# Designing a minibinder against a Serratia MoaF-like protein

The target was a MoaF-like domain-containing protein from Serratia.

Target sequence: MQADNSQFIALGKVVQVNVGDIEYKLDFSDNKTMTFTGIGADSQDDTDTVEYTAIKIRPQVYMVYWHEPKSGDNVVHIEDYLRGEVYTNIASKDGGFTHMKGRLKIVGRSEK

Starting binder sequence: MKKINTDDMTLEELDAWDEQQAREFKEQMAYLGGKENPEVRQVSQQMEAQMVASMKKAREKQIAKES

Predicted complex (target, then binder):
């Protein structure tokens, strides 16, 4: 059975993610797509709309993953809404891998 | 999303970055749970393999530049 994003805690919300000096807003506008937008000096102009899958690991903790059409990268987040923490895992199409731990929080409702 | 580029790191910087990455990734994997779900298990295994391969490749490349 395919994962069902309809129960994702952040569906219809905007989530702010901060890892190091990098900041993104993740707009989970519907149960199929999310649009991320980079905020700040090192992530400006980085935006894409992706098809995501959110798997509930346990209450308030989700594995959220997607493929990025523009970059060709595959991203896996572990999003912990209870502790306000995120683990981000980026596998580059050219073989690189980046893991960072940071903070997340719901900052608003999606306006779409 | 923005990635860390290791090409400009010295071997000392790469060692520190690898240690931080390995520590934080290990925390993630210990915290994750959910391995009874086959999809979670498959994604977890892929991440582990990708990280190990990436770290090895980055170190080999940097050793070649600095040896």
């Amino acid at each position: 059975m395919q994962a069902d994003n309809s129960q994702f805690i952040a569906l219809g919300k905007v989530v702010q993610v901060n890892v190091g000096d990098i900041e993104y807003k993740l707009d989970f506008s519907d149960n199929k797509t999310m649009t991320f937008t980079g905020i700040g000096a090192d992530s400006q102009d980085d935006t894409d709309t992706v098809e995501y899958t959110a798997i509930k690991i346990r209450p308030q903790v989700y594995m959220v993953y997607w493929h990025e059409p523009k970059s060709g990268d595959n991203v896996v987040h572990i999003e912990d809404y209870l502790r306000g923490e995120v683990y981000t895992n980026i596998a580059s199409k050219d073989g690189g891998f980046t893991h960072m731990k940071g903070r997340l929080k719901i900052v608003g409702r999606s306006e779409k | 999303m923005k990635k860390i580029n290791t090409d400009d790191m010295t071997l000392e910087e790469l060692d520190a970055w690898d240690e931080q990455q390995a520590r934080e990734f290990k925390e993630q994997m210990a915290y994750l749970g959910g391995k009874e779900n086959p999809e979670v298990r498959q994604v977890s295994q892929q991440m582990e393999a990708q990280m190990v391969a990436s770290m090895k490749k980055a170190r080999e490349k940097q050793i070649a530049k600095e040896s």

All structures and outcomes described here were predicted by computation, and none was checked by experiment.

## The helices beside target F97 and H99

The first round tried E24L in the binder's first helix, and it scored about level with the starting design. The glutamate had hydrogen-bonded to target H99 through its backbone, whereas leucine lay against target H99, M100 and K101. The binder's N-terminal loop lost contacts with target H77, D46 and D73, which may have offset the broader packing. The starting design remained the running best.

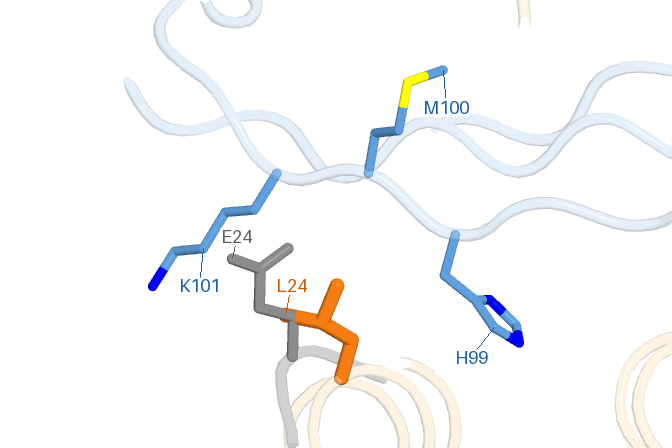
E24L beside target H99, M100 and K101, with the old side chain in gray, the new one in orange and the target's residues in blue. Each close-up shows one of several predicted models, with close polar atoms joined by dashes; the text counts only contacts that most of the models share.

M51I, in the second helix, scored far below the running best. Isoleucine kept the methionine's contact with target F97 and also reached H99, but binder Q21 lost its hydrogen bond to the H99 backbone. Isoleucine branches close to the main chain, so it may have fitted this spot less comfortably than flexible methionine. M51 was retained.

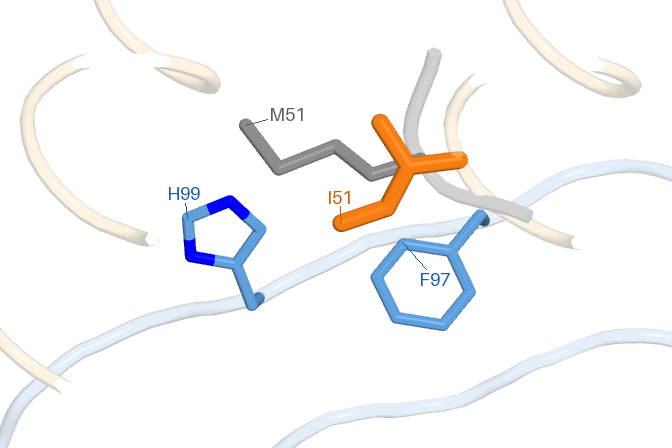
M51I with target F97 and H99.

With W17I, in the first helix, the score hardly moved. Neither side chain made a lasting contact with the target, which probably explained why so large a ring could be removed at little cost. The mutation was not carried forward.

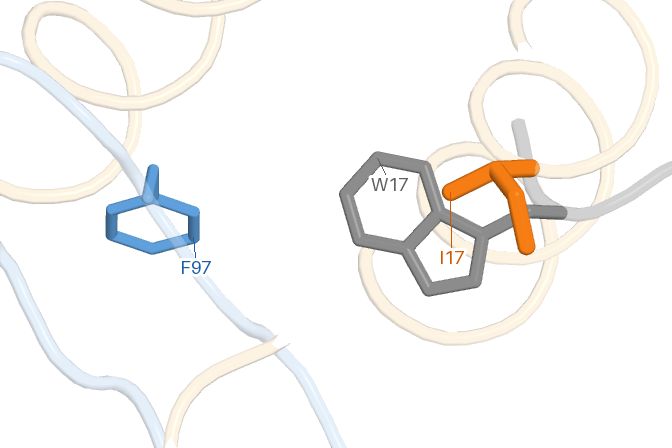
W17I near target F97.

One position along, D18N scored above the running best and replaced it. Neither aspartate nor asparagine held a steady contact with the target, but the surrounding contacts shifted. Binder W17 gained a hydrogen bond to the backbone of target F97, binder F25 exchanged target H99 for N89, and binder E27 lost its salt bridge to target K101. Removing a negative charge may have let the helix settle differently, although the contacts offered no clear cause.

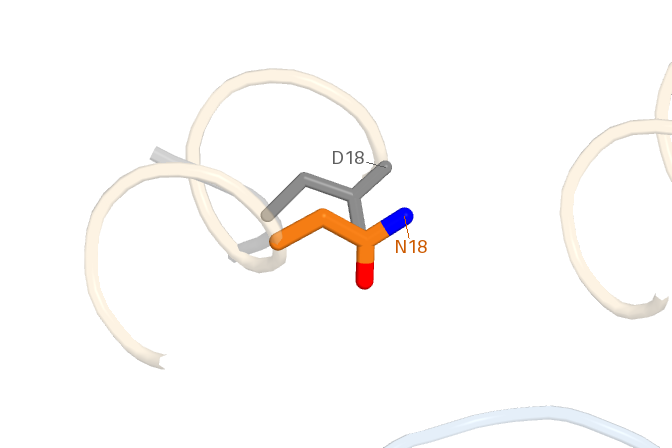
D18N, with the earlier binder laid onto the variant's pose and no target residue near enough to draw.

On this D18N background, E24G made no real difference to the score. Glutamate had been resting against target H99, and glycine made a backbone hydrogen bond to it instead. Glycine usually destabilizes a helix, so its tolerance suggested that little depended on this side chain. E24 stayed.

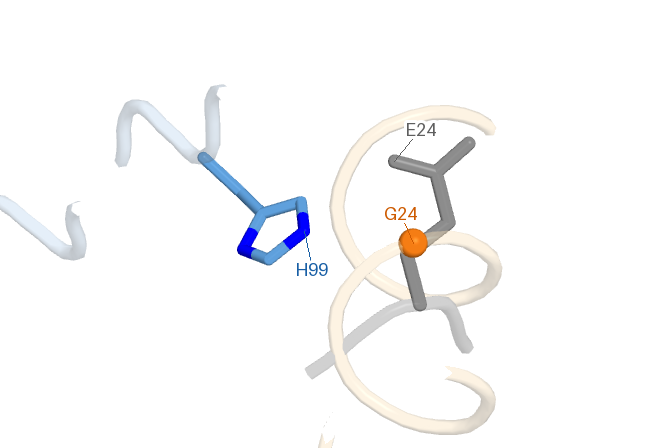
E24G next to target H99.

## The N-terminal loop and the face of the target's sheet

The next round combined K3W, Q28V and M47W, and the variant was far inferior by the score. In the binder's N-terminal loop, K3 had made a salt bridge with target D73 and a hydrogen bond to S92. Tryptophan gave up both and lay in a largely hydrophobic patch that included target V17, V19, I22 and Y24. Binder V28 kept the glutamine's contact with target Y87 but lost H99, while W47 added target N89, I90 and A91 to the methionine's contacts.

More extensive contact therefore did not mean better predicted binding. The lost charge pair or the strain of accommodating two large rings could have been responsible, but the round did not separate them. All three mutations were dropped.

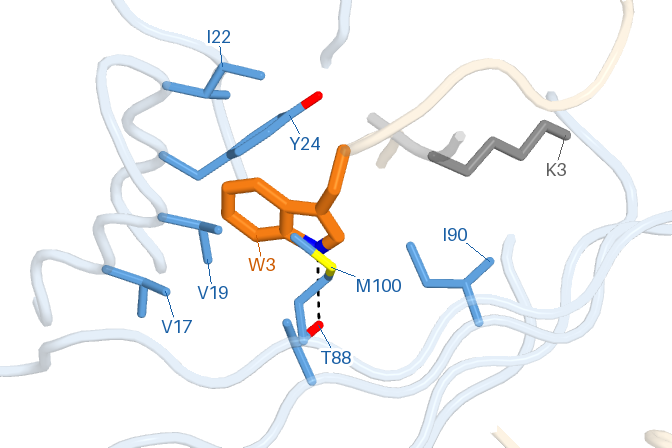
K3W among target V17, V19, I22, Y24, T88, I90 and M100.

Q28S, L32A and S67Q together proved superior by the score and were carried forward with D18N. In the first helix, S28 still touched target Y87 but no longer reached H99. A32 kept the leucine's contact with target I78, lost I57 and gained a backbone hydrogen bond to R58. The binder's C-terminal residue had no stable contact as either serine or glutamine.

Between the two shortened side chains, binder Y31 gained hydrogen bonds to target R58 and D80 and came against Y87. Smaller neighbours may have allowed this end of the helix to seat better on the sheet, though no single mutation could be given the credit.

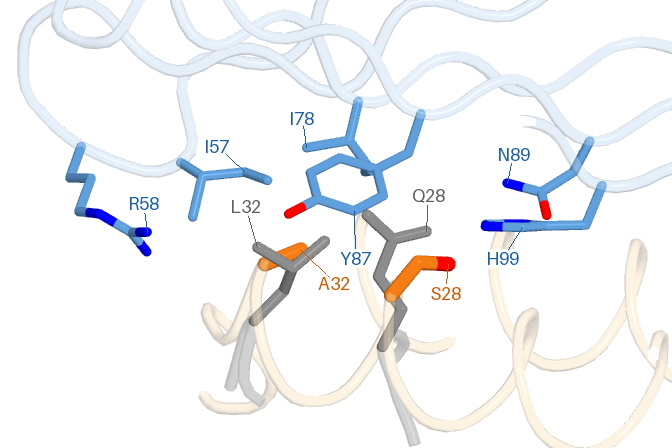
Q28S and L32A with target I57, R58, I78, Y87, N89 and H99.

S54A, in the second helix, scored on a par with the new running best and was set aside. Alanine could not make the serine's hydrogen bond to the backbone of target S92, but it still sat against A91 and G96 and kept the main-chain hydrogen bond with G96. The close approach of a small residue seemed to matter more than the hydroxyl.

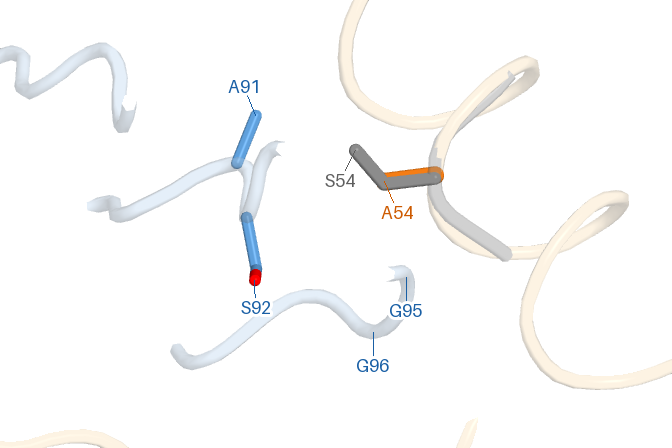
S54A against target A91, S92, G95 and G96.

A variant carrying K2V, A32L and M47L scored far below the running best. Binder V2 preserved the lysine's contact with target I22 and its backbone hydrogen bond to Y24, and also leaned on that tyrosine. Restoring leucine at binder position 32 restored contact with target I57. At position 47, methionine had spanned target N74, V75, V76 and F97, whereas leucine lost N74 and V75 and met N89. That altered reach was a plausible cost, but so were the lost lysine charge and the reversal of L32A. None of the three was kept.

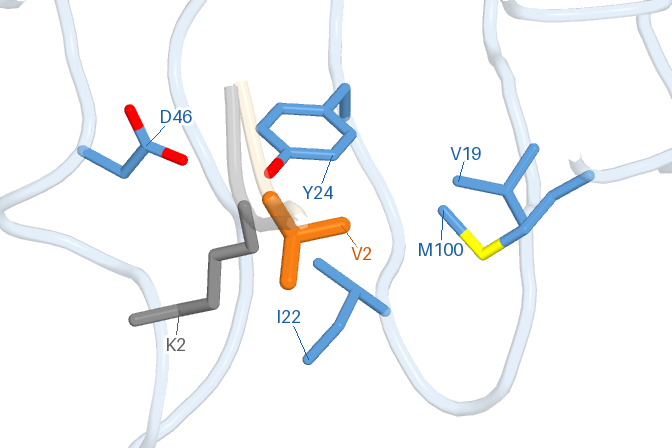
K2V with target V19, I22, Y24, D46 and M100.

## Along the target's D94 to H99 segment

K61H, near the end of the second helix, left the score essentially unchanged. Lysine had donated a hydrogen bond to the backbone of target D94, a loop residue that histidine only grazed. Polar contacts at the rim of an interface compete with water, which may be why this one counted for little. The running best kept K61.

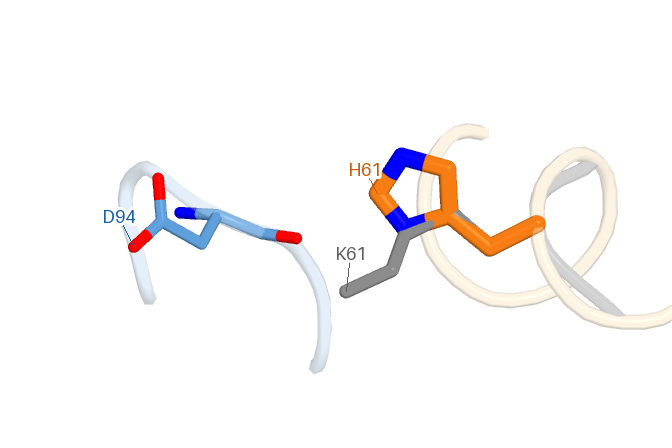
K61H beside target D94.

M51I was then tried on the current background, and again it was far inferior by the score. Both residues touched target F97, while nearby binder M47 lost target N74 and gained N89. These modest shifts did not explain so large a drop. Still, the same single mutation had now been costly on two backgrounds, suggesting that side-chain shape or helix preference mattered here beyond hydrophobicity alone. Methionine stayed.

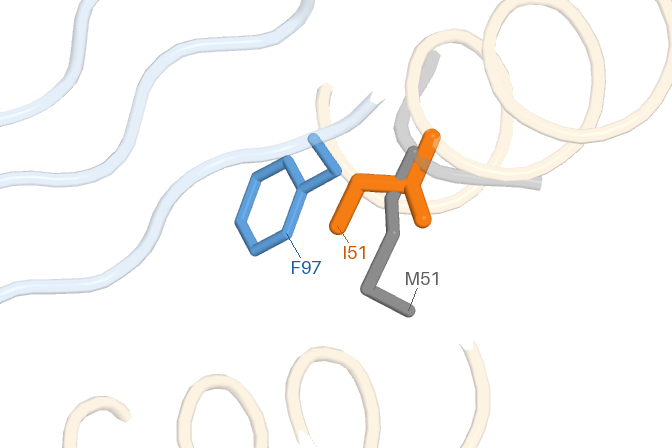
M51I against target F97.

The combination of Q21N, E24S and A58N scored below the running best and was discarded. Locally, little was lost: binder N21 kept the hydrogen bond to the backbone of target H99, S24 still touched that histidine, and N58 added target G96 to the alanine's contact with G95. Farther away, the binder's N-terminal loop rearranged, gaining contacts with target D42 and D46 but losing H77, I22 and the hydrogen bond to S92. The cost may have arisen there, but it could not be traced to one mutation.

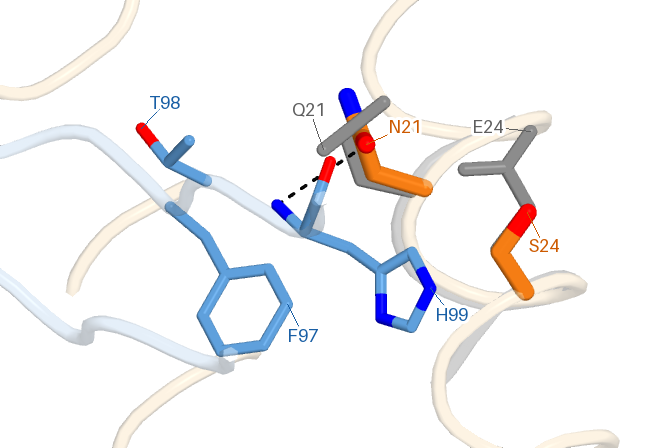
Q21N and E24S alongside target F97, T98 and H99.

By itself, E24A scored much like the running best and was not adopted. Alanine rested on target H99 as glutamate had, and binder Q21 also came against that residue. The contact apparently needed neither a long side chain nor a negative charge.

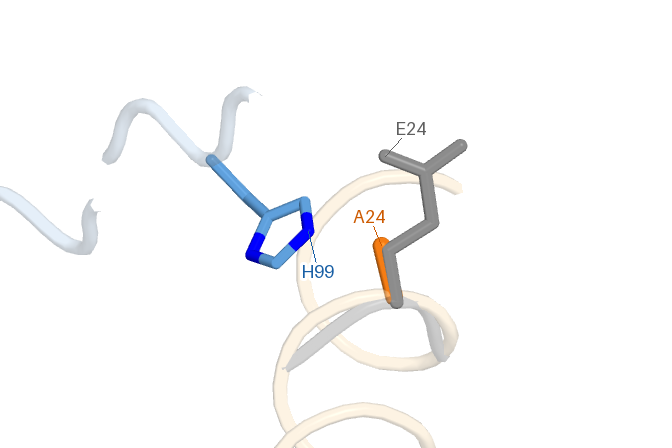
E24A with target H99.

## Where the helices cross the target's strands

Q50A, in the second helix, was neither superior nor inferior by the score. Glutamine had lain against target N74, while alanine only brushed A91. Binder M47 also covered target N74, which may have made the glutamine's contribution dispensable. The running best was unchanged.

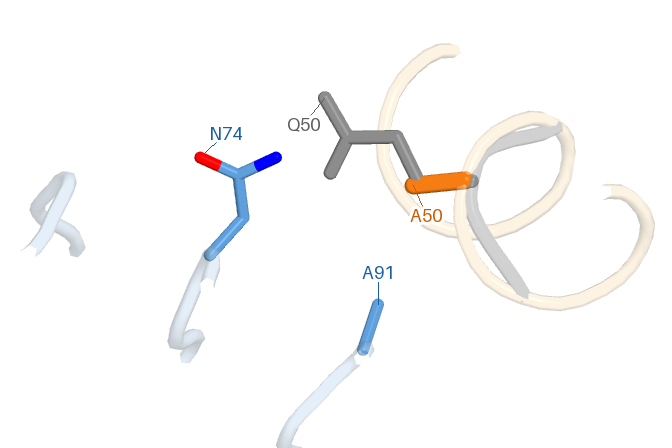
Q50A near target N74 and A91.

In the first helix, M29L also scored about even. Methionine had touched target I78, and leucine traded this for a marginal contact with M63. M29 was kept, although its packing appeared to add little to predicted binding.

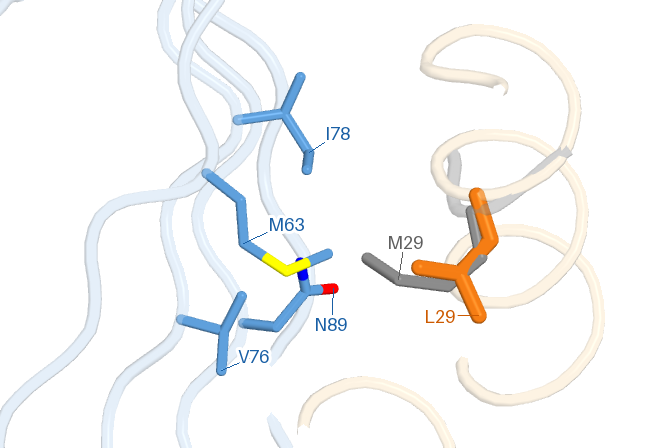
M29L with target M63, V76, I78 and N89.

A32Y came next, and its score roughly matched that of the running best. Tyrosine kept the alanine's backbone hydrogen bond to target R58 and its contact with I78, reached V61 and Y87, and hydrogen-bonded to D80. Meanwhile, binder Y31 lost its own interactions with target R58, D80 and Y87. One tyrosine seemed to have taken over its neighbour's job, with no net gain. Alanine stayed, but the round showed that a large residue could be accommodated here.

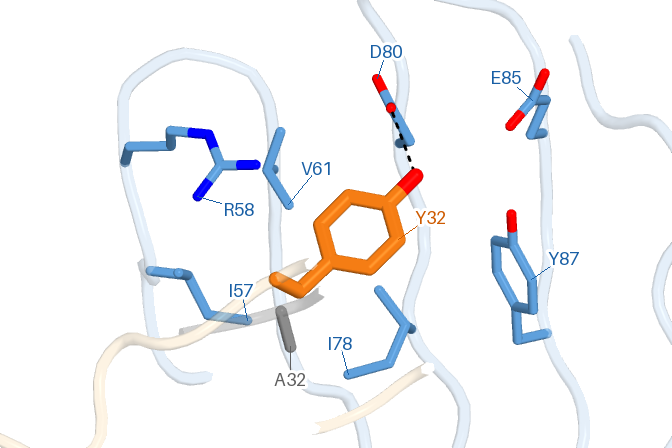
A32Y among target I57, R58, V61, I78, D80, E85 and Y87.

When F25A, A32D and M55E were introduced together, the variant scored far below the running best. It could not be placed reliably on the target, so its new contacts were unknown. Previously, binder F25 had lain against target N89 and F97, A32 against target I78, and M55 against target F97. Removing an aromatic ring and presenting two carboxylates to hydrophobic surfaces probably undermined the interface, though each mutation's share remained unclear. All three were rejected.

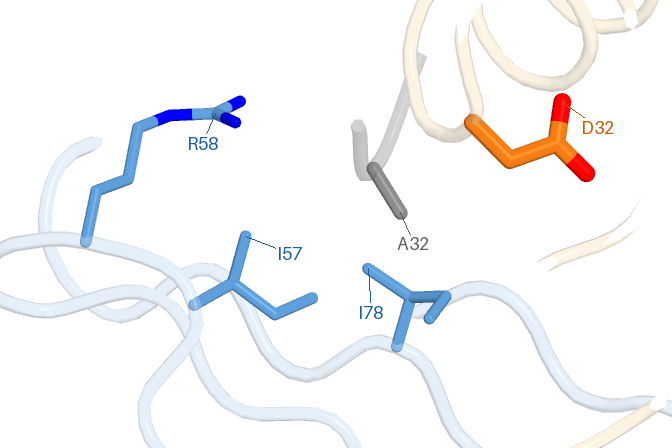
A32D near target I57, R58 and I78, with the variant laid onto the earlier design's pose.

E24L, revisited on this background, again scored about the same as the running best and was not kept. Leucine simply replaced glutamate against target H99, and binder M29 picked up a contact with target M63. As with glycine and alanine, the position appeared largely indifferent to its side chain.

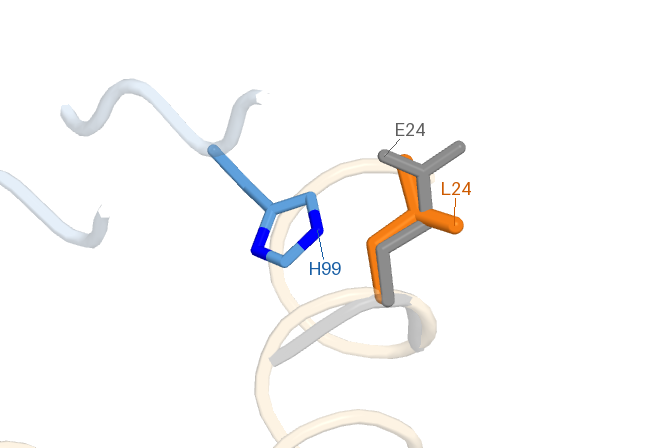
E24L beside target H99.

## The interface as a whole

The best design overall carried D18N, Q28S, L32A and S67Q. It scored far above the starting design, and its interface was predicted with confidence.

Final binder sequence: MKKINTDDMTLEELDAWNEQQAREFKESMAYAGGKENPEVRQVSQQMEAQMVASMKKAREKQIAKEQ

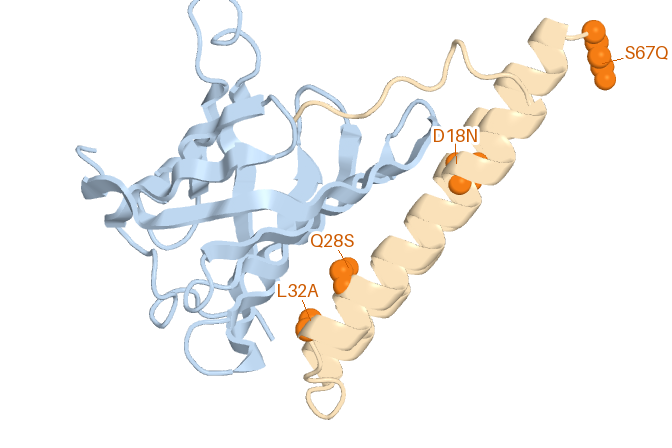
The whole final complex, with the target in pale blue, the binder in pale orange and the side chains that differ from the start as orange spheres.

The predictions favored a binder that surrounded target F97 with hydrophobic side chains, here F25, M47, M51 and M55. The clearest preference was for methionine over isoleucine at binder position 51. Support for an aromatic ring at 25 and methionines at 47 and 55 came only from their contacts and from combined mutations. The same caution applied to binder K3, which paired with target D73 while M1, K2 and I4 held the loop to the target through backbone hydrogen bonds.

At the end of the first helix, the models favored a tyrosine that could reach target D80 and Y87, with the binder's backbone hydrogen-bonded to target R58. Y31 flanked by the small S28 and A32 provided this, and a tyrosine at 32 served about equally well. Neutral asparagine was preferred to aspartate at binder position 18, despite making no steady contact. Serine or alanine suited position 54 against target G96, and positions 17, 24, 29, 50 and 61 tolerated the single mutations tried.

The predictions argued against isoleucine at 51 and, less separably, against losing the K3 salt bridge, replacing M47 with tryptophan or leucine, removing the F25 ring, or placing acidic side chains against target I78 and F97.